The target was the type IV secretion system putative lipoprotein virB7 from Campylobacter.

Target sequence: MKKIIFGASAALLLAGCGSNVDLVKDGVMEFDKSITVGDAIDNYKACKSVKWSEFTSTDKREVVEARCTLKDEYKSKYDISVEGSIELTIQFNINKDGETFEFRYAGISADGKETPDLGAEALAAIYANDDS

Starting minibinder sequence: DAKVELMLRIPDYLDEVYRRRLREDYDDDVEERYRRFRRFRRRFESMSKEEQKEAVKQLPVGMLALLN

The predicted pose of the binder on its target:
């Protein structure tokens, strides 16, 4: 009887057996390797909450998405007339190797309206994470 | 200023991502996003240090103004 090494198999099971969300959340961006993507987005001070999901896009890419609901103070502070929540969305493409990812899209939406891609602005705000 | 430093560093990464996507699978929408990205990058990089510090105070505010 030899030891049964479940470490790799157990790690796969514990990680949800290749969940793309987990792959992105546990990864790092090239411009800041000091913090995981999950920690950077989940701890962004402007977010009241963050929900993660994944889907296959119409262009046949596996996509991971974080939806950050912005804190209510941003509505009144900037006199923005919206009825629903304001959401900051960040998306990542899973590369063909199935093991790496890259930025896809970031934007703000409310009441069915949506901004163009704001990748640099969104990523800079999230990774700086200060209360300006 | 961490936001300013990131606004100068992140564009190098995004430029590489955009160029790779267009090389591998050209898409008019991706090209338009890349053109908009380059326009924004030029504008930000042309600012003085003081202007850059002021502009990053607009984050996330500047992003919200685009909902108008």
């Amino acid at each position: 009887m030899k030891k049964i090494i479940f470490g790799a198999s157990a790690a796969l099971l514990l990680a949800g057996c290749g969940s793309n969300v987990d792959l992105v959340k546990d990864g790092v961006m090239e411009f800041d390797k000091s913090i995981t993507v999950g920690d950077a987005i989940d701890n962004y001070k402007a977010c009241k909450s963050v929900k993660w999901s994944e889907f296959t896009s119409t262009d046949k890419r596996e996509v991971v998405e974080a939806r950050c609901t912005l804190k209510d103070e941003y509505k009144s502070k900037y006199d923005i007339s919206v009825e629903g929540s304001i959401e900051l969305t960040i998306q990542f493409n899973i590369n063909k190797d199935g093991e790496t990812f890259e930025f896809r899209y970031a934007g703000i939406s409310a009441d069915g309206k949506e901004t163009p891609d704001l990748g640099a602005e969104a990523l800079a705000a999230i990774y700086a994470n200060d209360d300006s | 200023d961490a936001k300013v430093e990131l606004m100068l560093r992140i564009p190098d990464y995004l430029d590489e991502v955009y160029r790779r996507r267009l090389r591998e699978d050209y898409d008019d929408d991706v090209e338009e996003r890349y053109r908009r990205f380059r326009r924004f990058r030029r504008r930000f990089e042309s600012m003085s240090k003081e202007e850059q510090k002021e502009a990053v105070k607009q984050l996330p505010v500047g992003m919200l103004a685009l909902l108008n």

No experimental measurements stood behind these structures or binding outcomes; all were predictions.

In the first trial, with tryptophan in place of Pro60 in the binder's third helix, the complex was predicted to form more readily. Proline had only grazed the target's Tyr44, Tyr74 and Ile108. Tryptophan hydrogen-bonded to Tyr44 and lay against it and the target's Leu70, Tyr78, Leu88, Ile108 and Asp131. The large ring probably filled a mostly hydrophobic pocket that proline could hardly reach. This variant became the current lead.

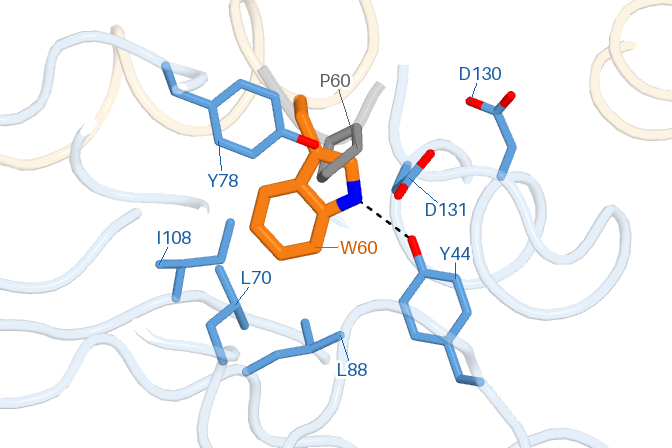
Tryptophan (orange) in place of Pro60 (gray), with target residues in blue, including Tyr44, Leu70, Tyr78 and Ile108. The close-ups each come from a single predicted structure, whose polar contacts are dashed; a bond that most other predictions lack is treated as absent in the text.

The variant with arginine in place of Glu16, in the first helix, kept the predicted binding strength of the current lead. Glutamate had made no lasting contact, whereas arginine formed a salt bridge with the target's Glu30. Exposed ion pairs compete with water, which may explain why this one brought no clear gain. Glu16 stayed.

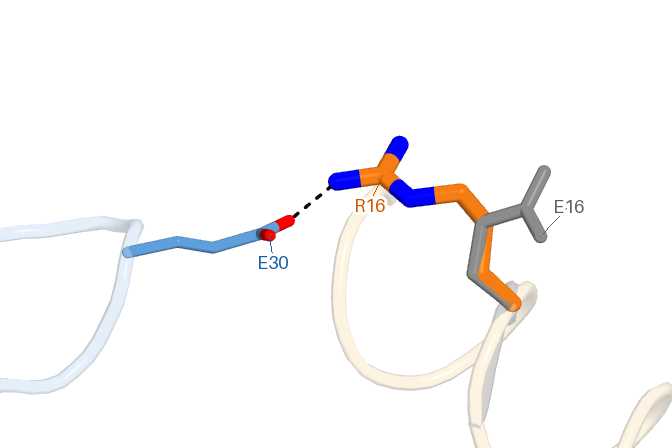
Arginine in place of Glu16, with the target's Glu30.

Tryptophan in place of Met63, in the third helix, tied with the current lead in predicted binding. It retained methionine's contacts with the target's Ile108, Leu118, Glu121 and Ala122, reached Ala125 and hydrogen-bonded to Glu121. Contacts elsewhere came and went, and losses such as the hydrogen bond from binder Arg36 to the target's Asp117 backbone may have offset the gains. Methionine was kept.

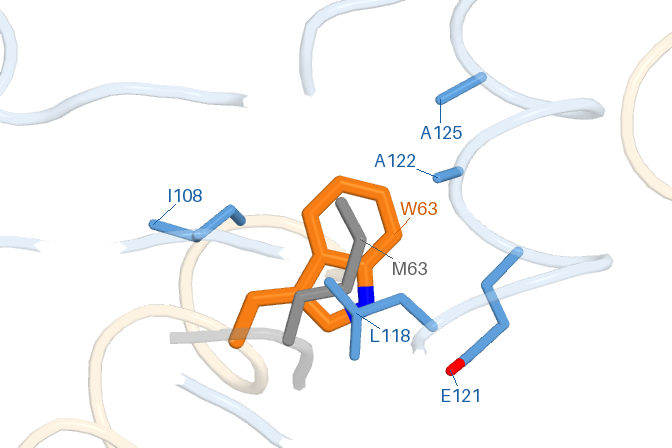
Tryptophan in place of Met63, with the target's Ile108, Leu118, Glu121, Ala122 and Ala125.

With isoleucine in place of Met63, the complex was expected to form less readily, and the substitution was dropped. Isoleucine still met the target's Ile108 and Leu118 but no longer reached Glu121 or Ala122. Since methionine and tryptophan both spanned this patch, the position seemed to need reach as well as hydrophobicity, which a shorter, branched side chain could not fully supply.

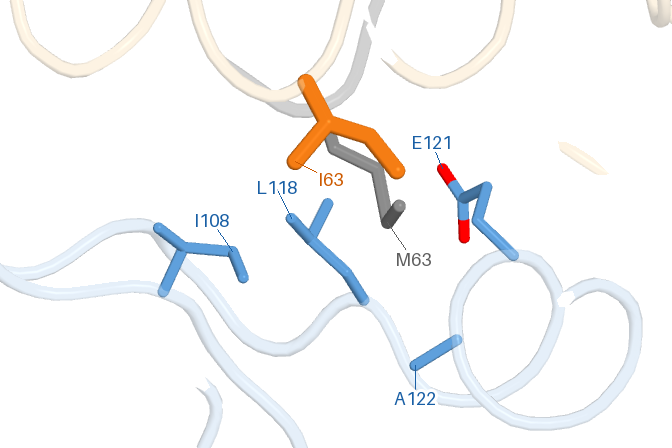
Isoleucine in place of Met63, with the target's Ile108, Leu118, Glu121 and Ala122.

The modelled interaction lost strength against the current lead with asparagine in place of Lys3, near the start of the first helix. Lysine had formed a salt bridge with the target's Asp130 and a hydrogen bond with Ser132. Asparagine stayed against the target's Ala128 and hydrogen-bonded to Asp130, but a short, neutral amide was apparently a poor replacement for the long, charged side chain. Lys3 remained.

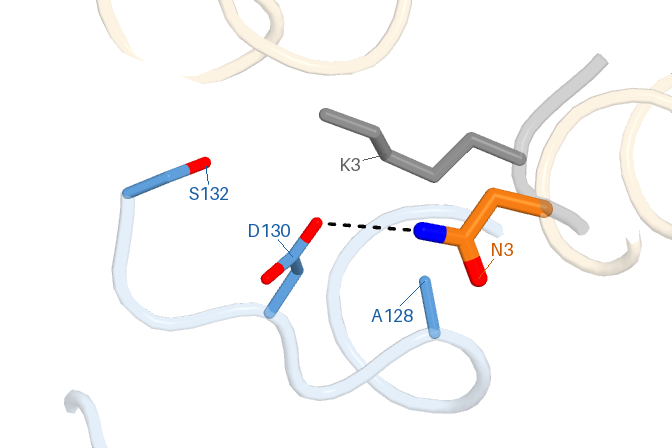
Asparagine in place of Lys3, with the target's Ala128, Asp130 and Ser132.

Comparing methionine in place of Trp60 with the current lead gave a tie in computed binding. Methionine rested against the target's Tyr44, Leu70 and Tyr74, giving up the hydrogen bond to Tyr44 and several of the ring's other contacts. This suggested that the hydrogen bond was dispensable as long as a sizeable nonpolar group occupied the pocket. The current lead kept Trp60.

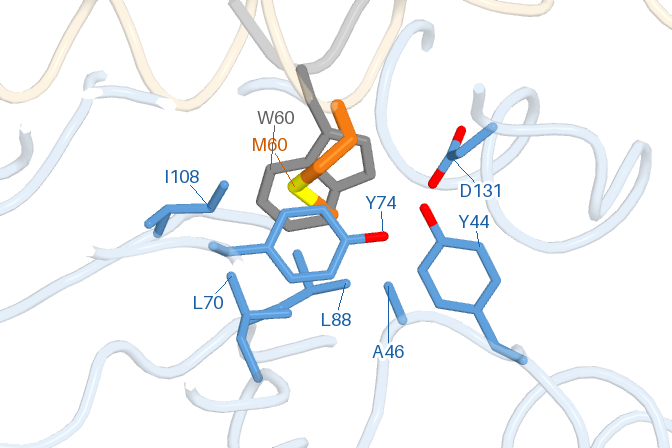
Methionine in place of Trp60, with target residues including Tyr44, Leu70 and Tyr74.

When the first helix carried arginine in place of Tyr18, the complex was predicted to form far less readily. Tyrosine had hydrogen-bonded to the target's Asp117, while arginine found no stable partner despite its complementary charge. Binder Arg36 also lost its hold on the target's Pro116 and the Asp117 backbone. The rigid ring may have positioned its hydroxyl and supported neighbouring contacts in a way flexible arginine could not. Tyr18 was retained.

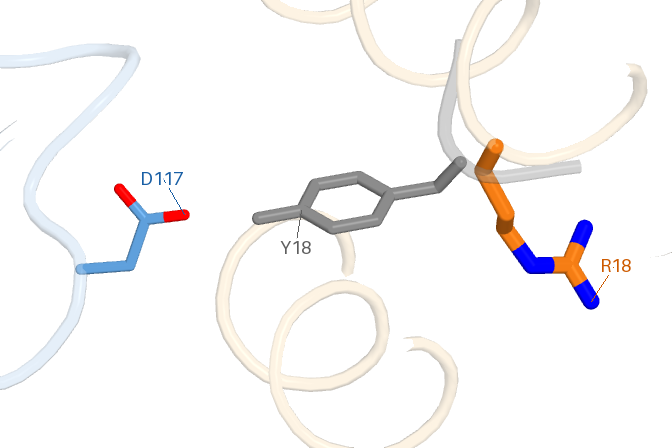
Arginine in place of Tyr18, with the target's Asp117.

The variant with glutamine in place of Leu6, also in the first helix, made a weaker predicted interaction than the current lead and was set aside. Leucine had nestled against the target's Ala124, Tyr127 and Ala128. Glutamine left that helical surface and hydrogen-bonded to the target's Asp32 instead. The new polar contact probably did not repay the loss of nonpolar packing.

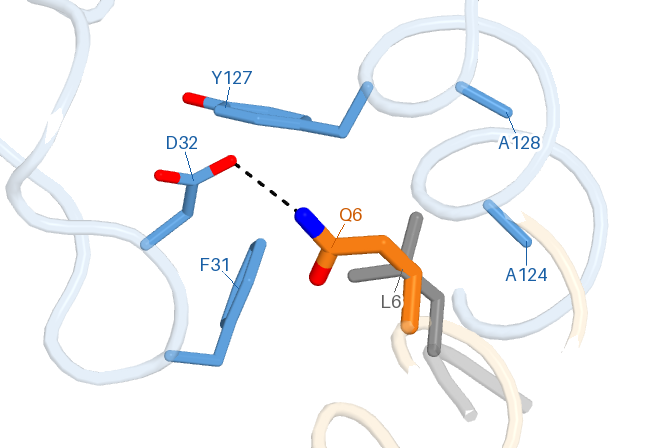
Glutamine in place of Leu6, with the target's Phe31, Asp32, Ala124, Tyr127 and Ala128.

Between phenylalanine in place of Trp60 and the current lead, predicted binding favored neither. Phenylalanine could not hydrogen-bond to the target's Tyr44 as tryptophan had, but it touched that residue along with Ala46, Leu70, Tyr74, Tyr78 and Asp131. Like methionine, it pointed to hydrophobic filling near Tyr44 and Leu70 as the likely requirement. Tryptophan again stayed.

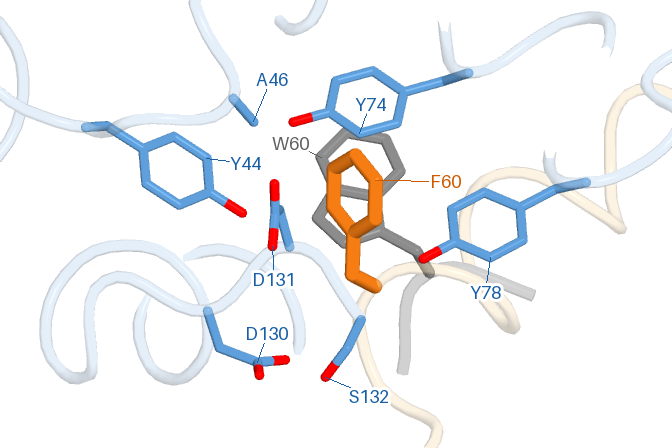
Phenylalanine in place of Trp60, with target residues including Tyr44, Ala46, Tyr74 and Tyr78.

With methionine in place of Pro11, in the first helix, the complex was expected to form more readily. Proline had no persistent target contact and methionine only brushed the target's Ala120, so direct contacts explained little. Elsewhere, binder Met7 and Leu59 gained packing while Lys3 and Leu6 lost some. Proline lacks the backbone hydrogen-bond donor that helices use, so replacing it may have steadied this helix. The variant, carrying Met11 and Trp60, became the current lead.

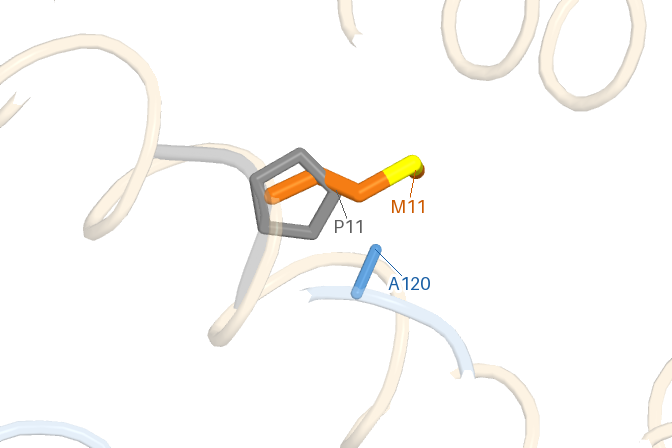
Methionine in place of Pro11, with the target's Ala120.

The computed interaction held the strength of this new lead with arginine in place of Lys3. Arginine preserved both the contact with the target's Ala128 and the salt bridge to Asp130. Set beside the asparagine trial, this suggested that a long, positive side chain mattered here and that either basic residue could provide it. Lysine was kept.

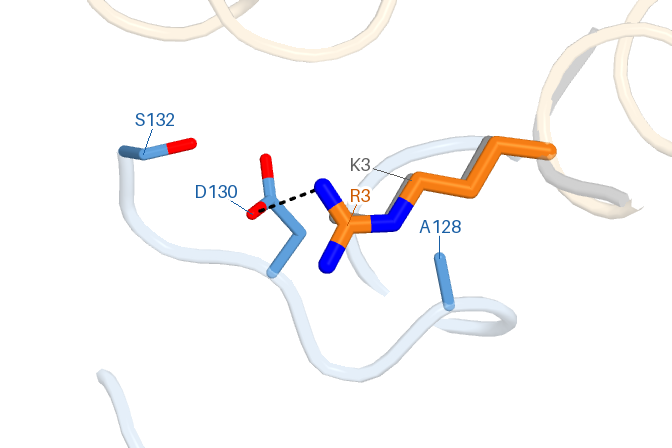
Arginine in place of Lys3, with the target's Ala128, Asp130 and Ser132.

Lysine in place of Arg9, in the first helix, came out level with the current lead in predicted binding. Arginine had hydrogen-bonded to the backbone of the target's Phe31, a residue that lysine only skimmed. That bond appeared to contribute little, at least while the positive charge was preserved. The substitution was not carried forward.

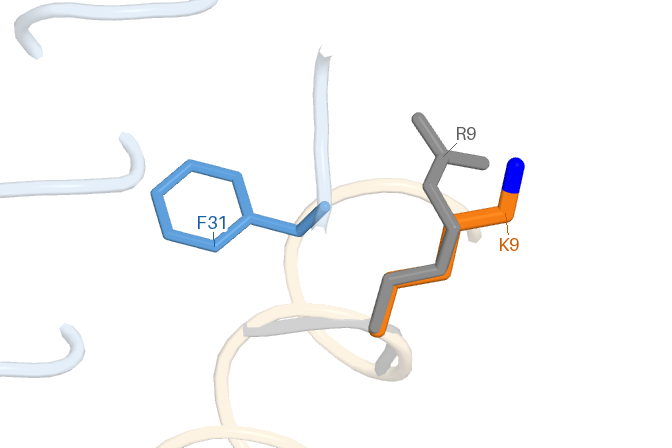
Lysine in place of Arg9, with the target's Phe31.

Given arginine in place of Tyr13, midway along the first helix, the binder was predicted to form its complex less readily. Tyrosine had sat among the target's Met29, Glu30, Phe31 and Phe103 and hydrogen-bonded to the Phe103 backbone. Arginine kept Glu30 and Phe31 and added a salt bridge to Glu30, but lost Met29 and Phe103. An ion pair seemed insufficient to replace a ring seated among aromatic neighbours, and Tyr13 stayed.

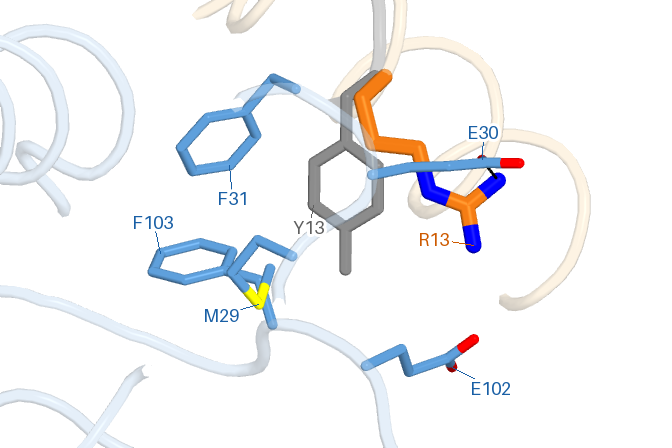
Arginine in place of Tyr13, with target residues including Met29, Glu30, Phe31 and Phe103.

The variant with proline in place of Trp60, restoring the starting residue, lost predicted strength against the current lead. The ring's broad packing and hydrogen bond gave way to a marginal contact with the target's Tyr44. Filling the pocket therefore appeared to matter even with Met11 present in the binder, and Trp60 was retained.

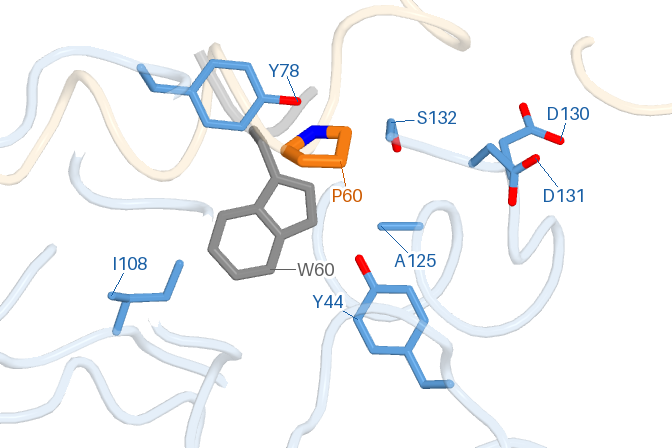
Proline in place of Trp60, with target residues including Tyr44, Tyr78 and Ile108.

Arginine in place of Leu66, late in the third helix, tied with the current lead in modelled binding. Leucine had leaned on the target's Thr115 and Pro116, whereas arginine lay against Leu118 and formed a salt bridge with Glu121. One set of contacts seemed to compensate for the other, and leucine remained.

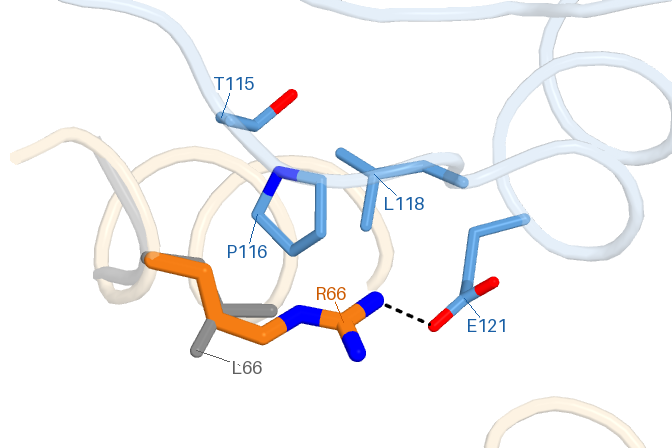
Arginine in place of Leu66, with the target's Thr115, Pro116, Leu118 and Glu121.

With glutamate in place of Asn68, at the binder's C-terminus, the complex was expected to form about as readily as before. Both residues made only glancing contact with the target's Lys113, and the added negative charge produced no salt bridge, perhaps because chain ends tend to be mobile. The current lead was unchanged.

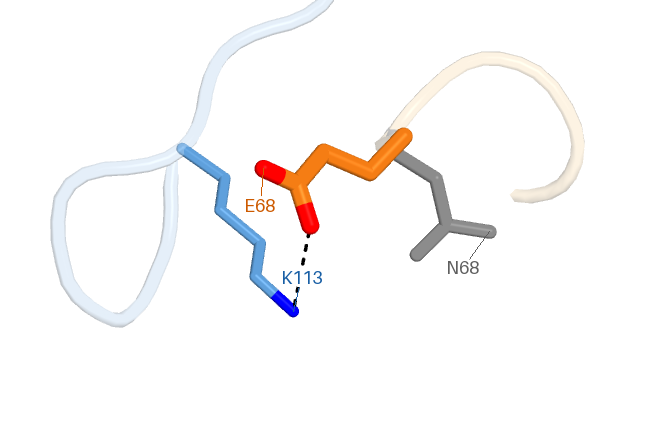
Glutamate in place of Asn68, with the target's Lys113.

The best design overall carried methionine in place of Pro11 and tryptophan in place of Pro60. It was predicted to bind far better than the starting design, and its interface was modelled with confidence.

Final sequence: DAKVELMLRIMDYLDEVYRRRLREDYDDDVEERYRRFRRFRRRFESMSKEEQKEAVKQLWVGMLALLN

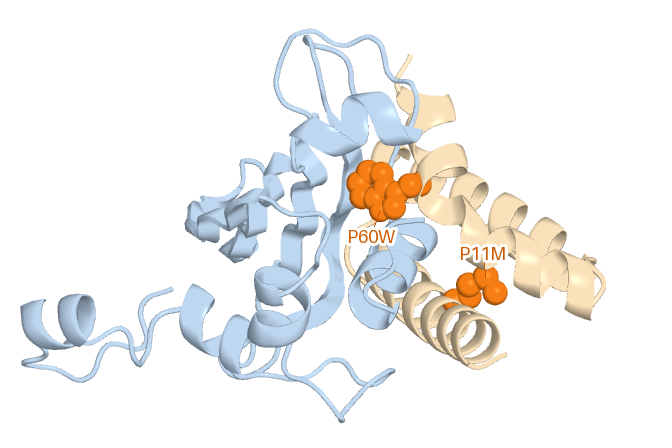
The final complex, with the target in pale blue, the binder in pale orange, and binder Met11 and Trp60 as orange spheres.

Taken together, the predictions favored a binder whose first and third helices carried most of the interface. In the third, position 60 called for a large hydrophobic side chain against the target's Tyr44 and Leu70, with tryptophan, phenylalanine and methionine serving about equally. Position 63 suited methionine or tryptophan, which stretched from the target's Ile108 to Ala122. Binder Leu64 and Leu67 extended this surface but were not varied.

In the first helix, the predictions favored lysine or arginine at position 3 for the target's Asp130, nonpolar leucine at 6 for Tyr127 and Ala128, tyrosine at 13 for Phe31 and Phe103, and tyrosine at 18 for Asp117. Methionine was preferred to proline at 11, possibly for the sake of the helix itself. Binder positions 9, 16, 66 and 68 tolerated the substitutions tried without benefiting.

The predictions argued against proline at binder positions 11 and 60, isoleucine at 63, a short neutral residue at 3, polar glutamine at 6, and arginine at 13 or, above all, 18. No substitution that formed a new salt bridge improved predicted binding, so the target appeared to reward filled hydrophobic space and well-placed tyrosines more than additional charge pairs.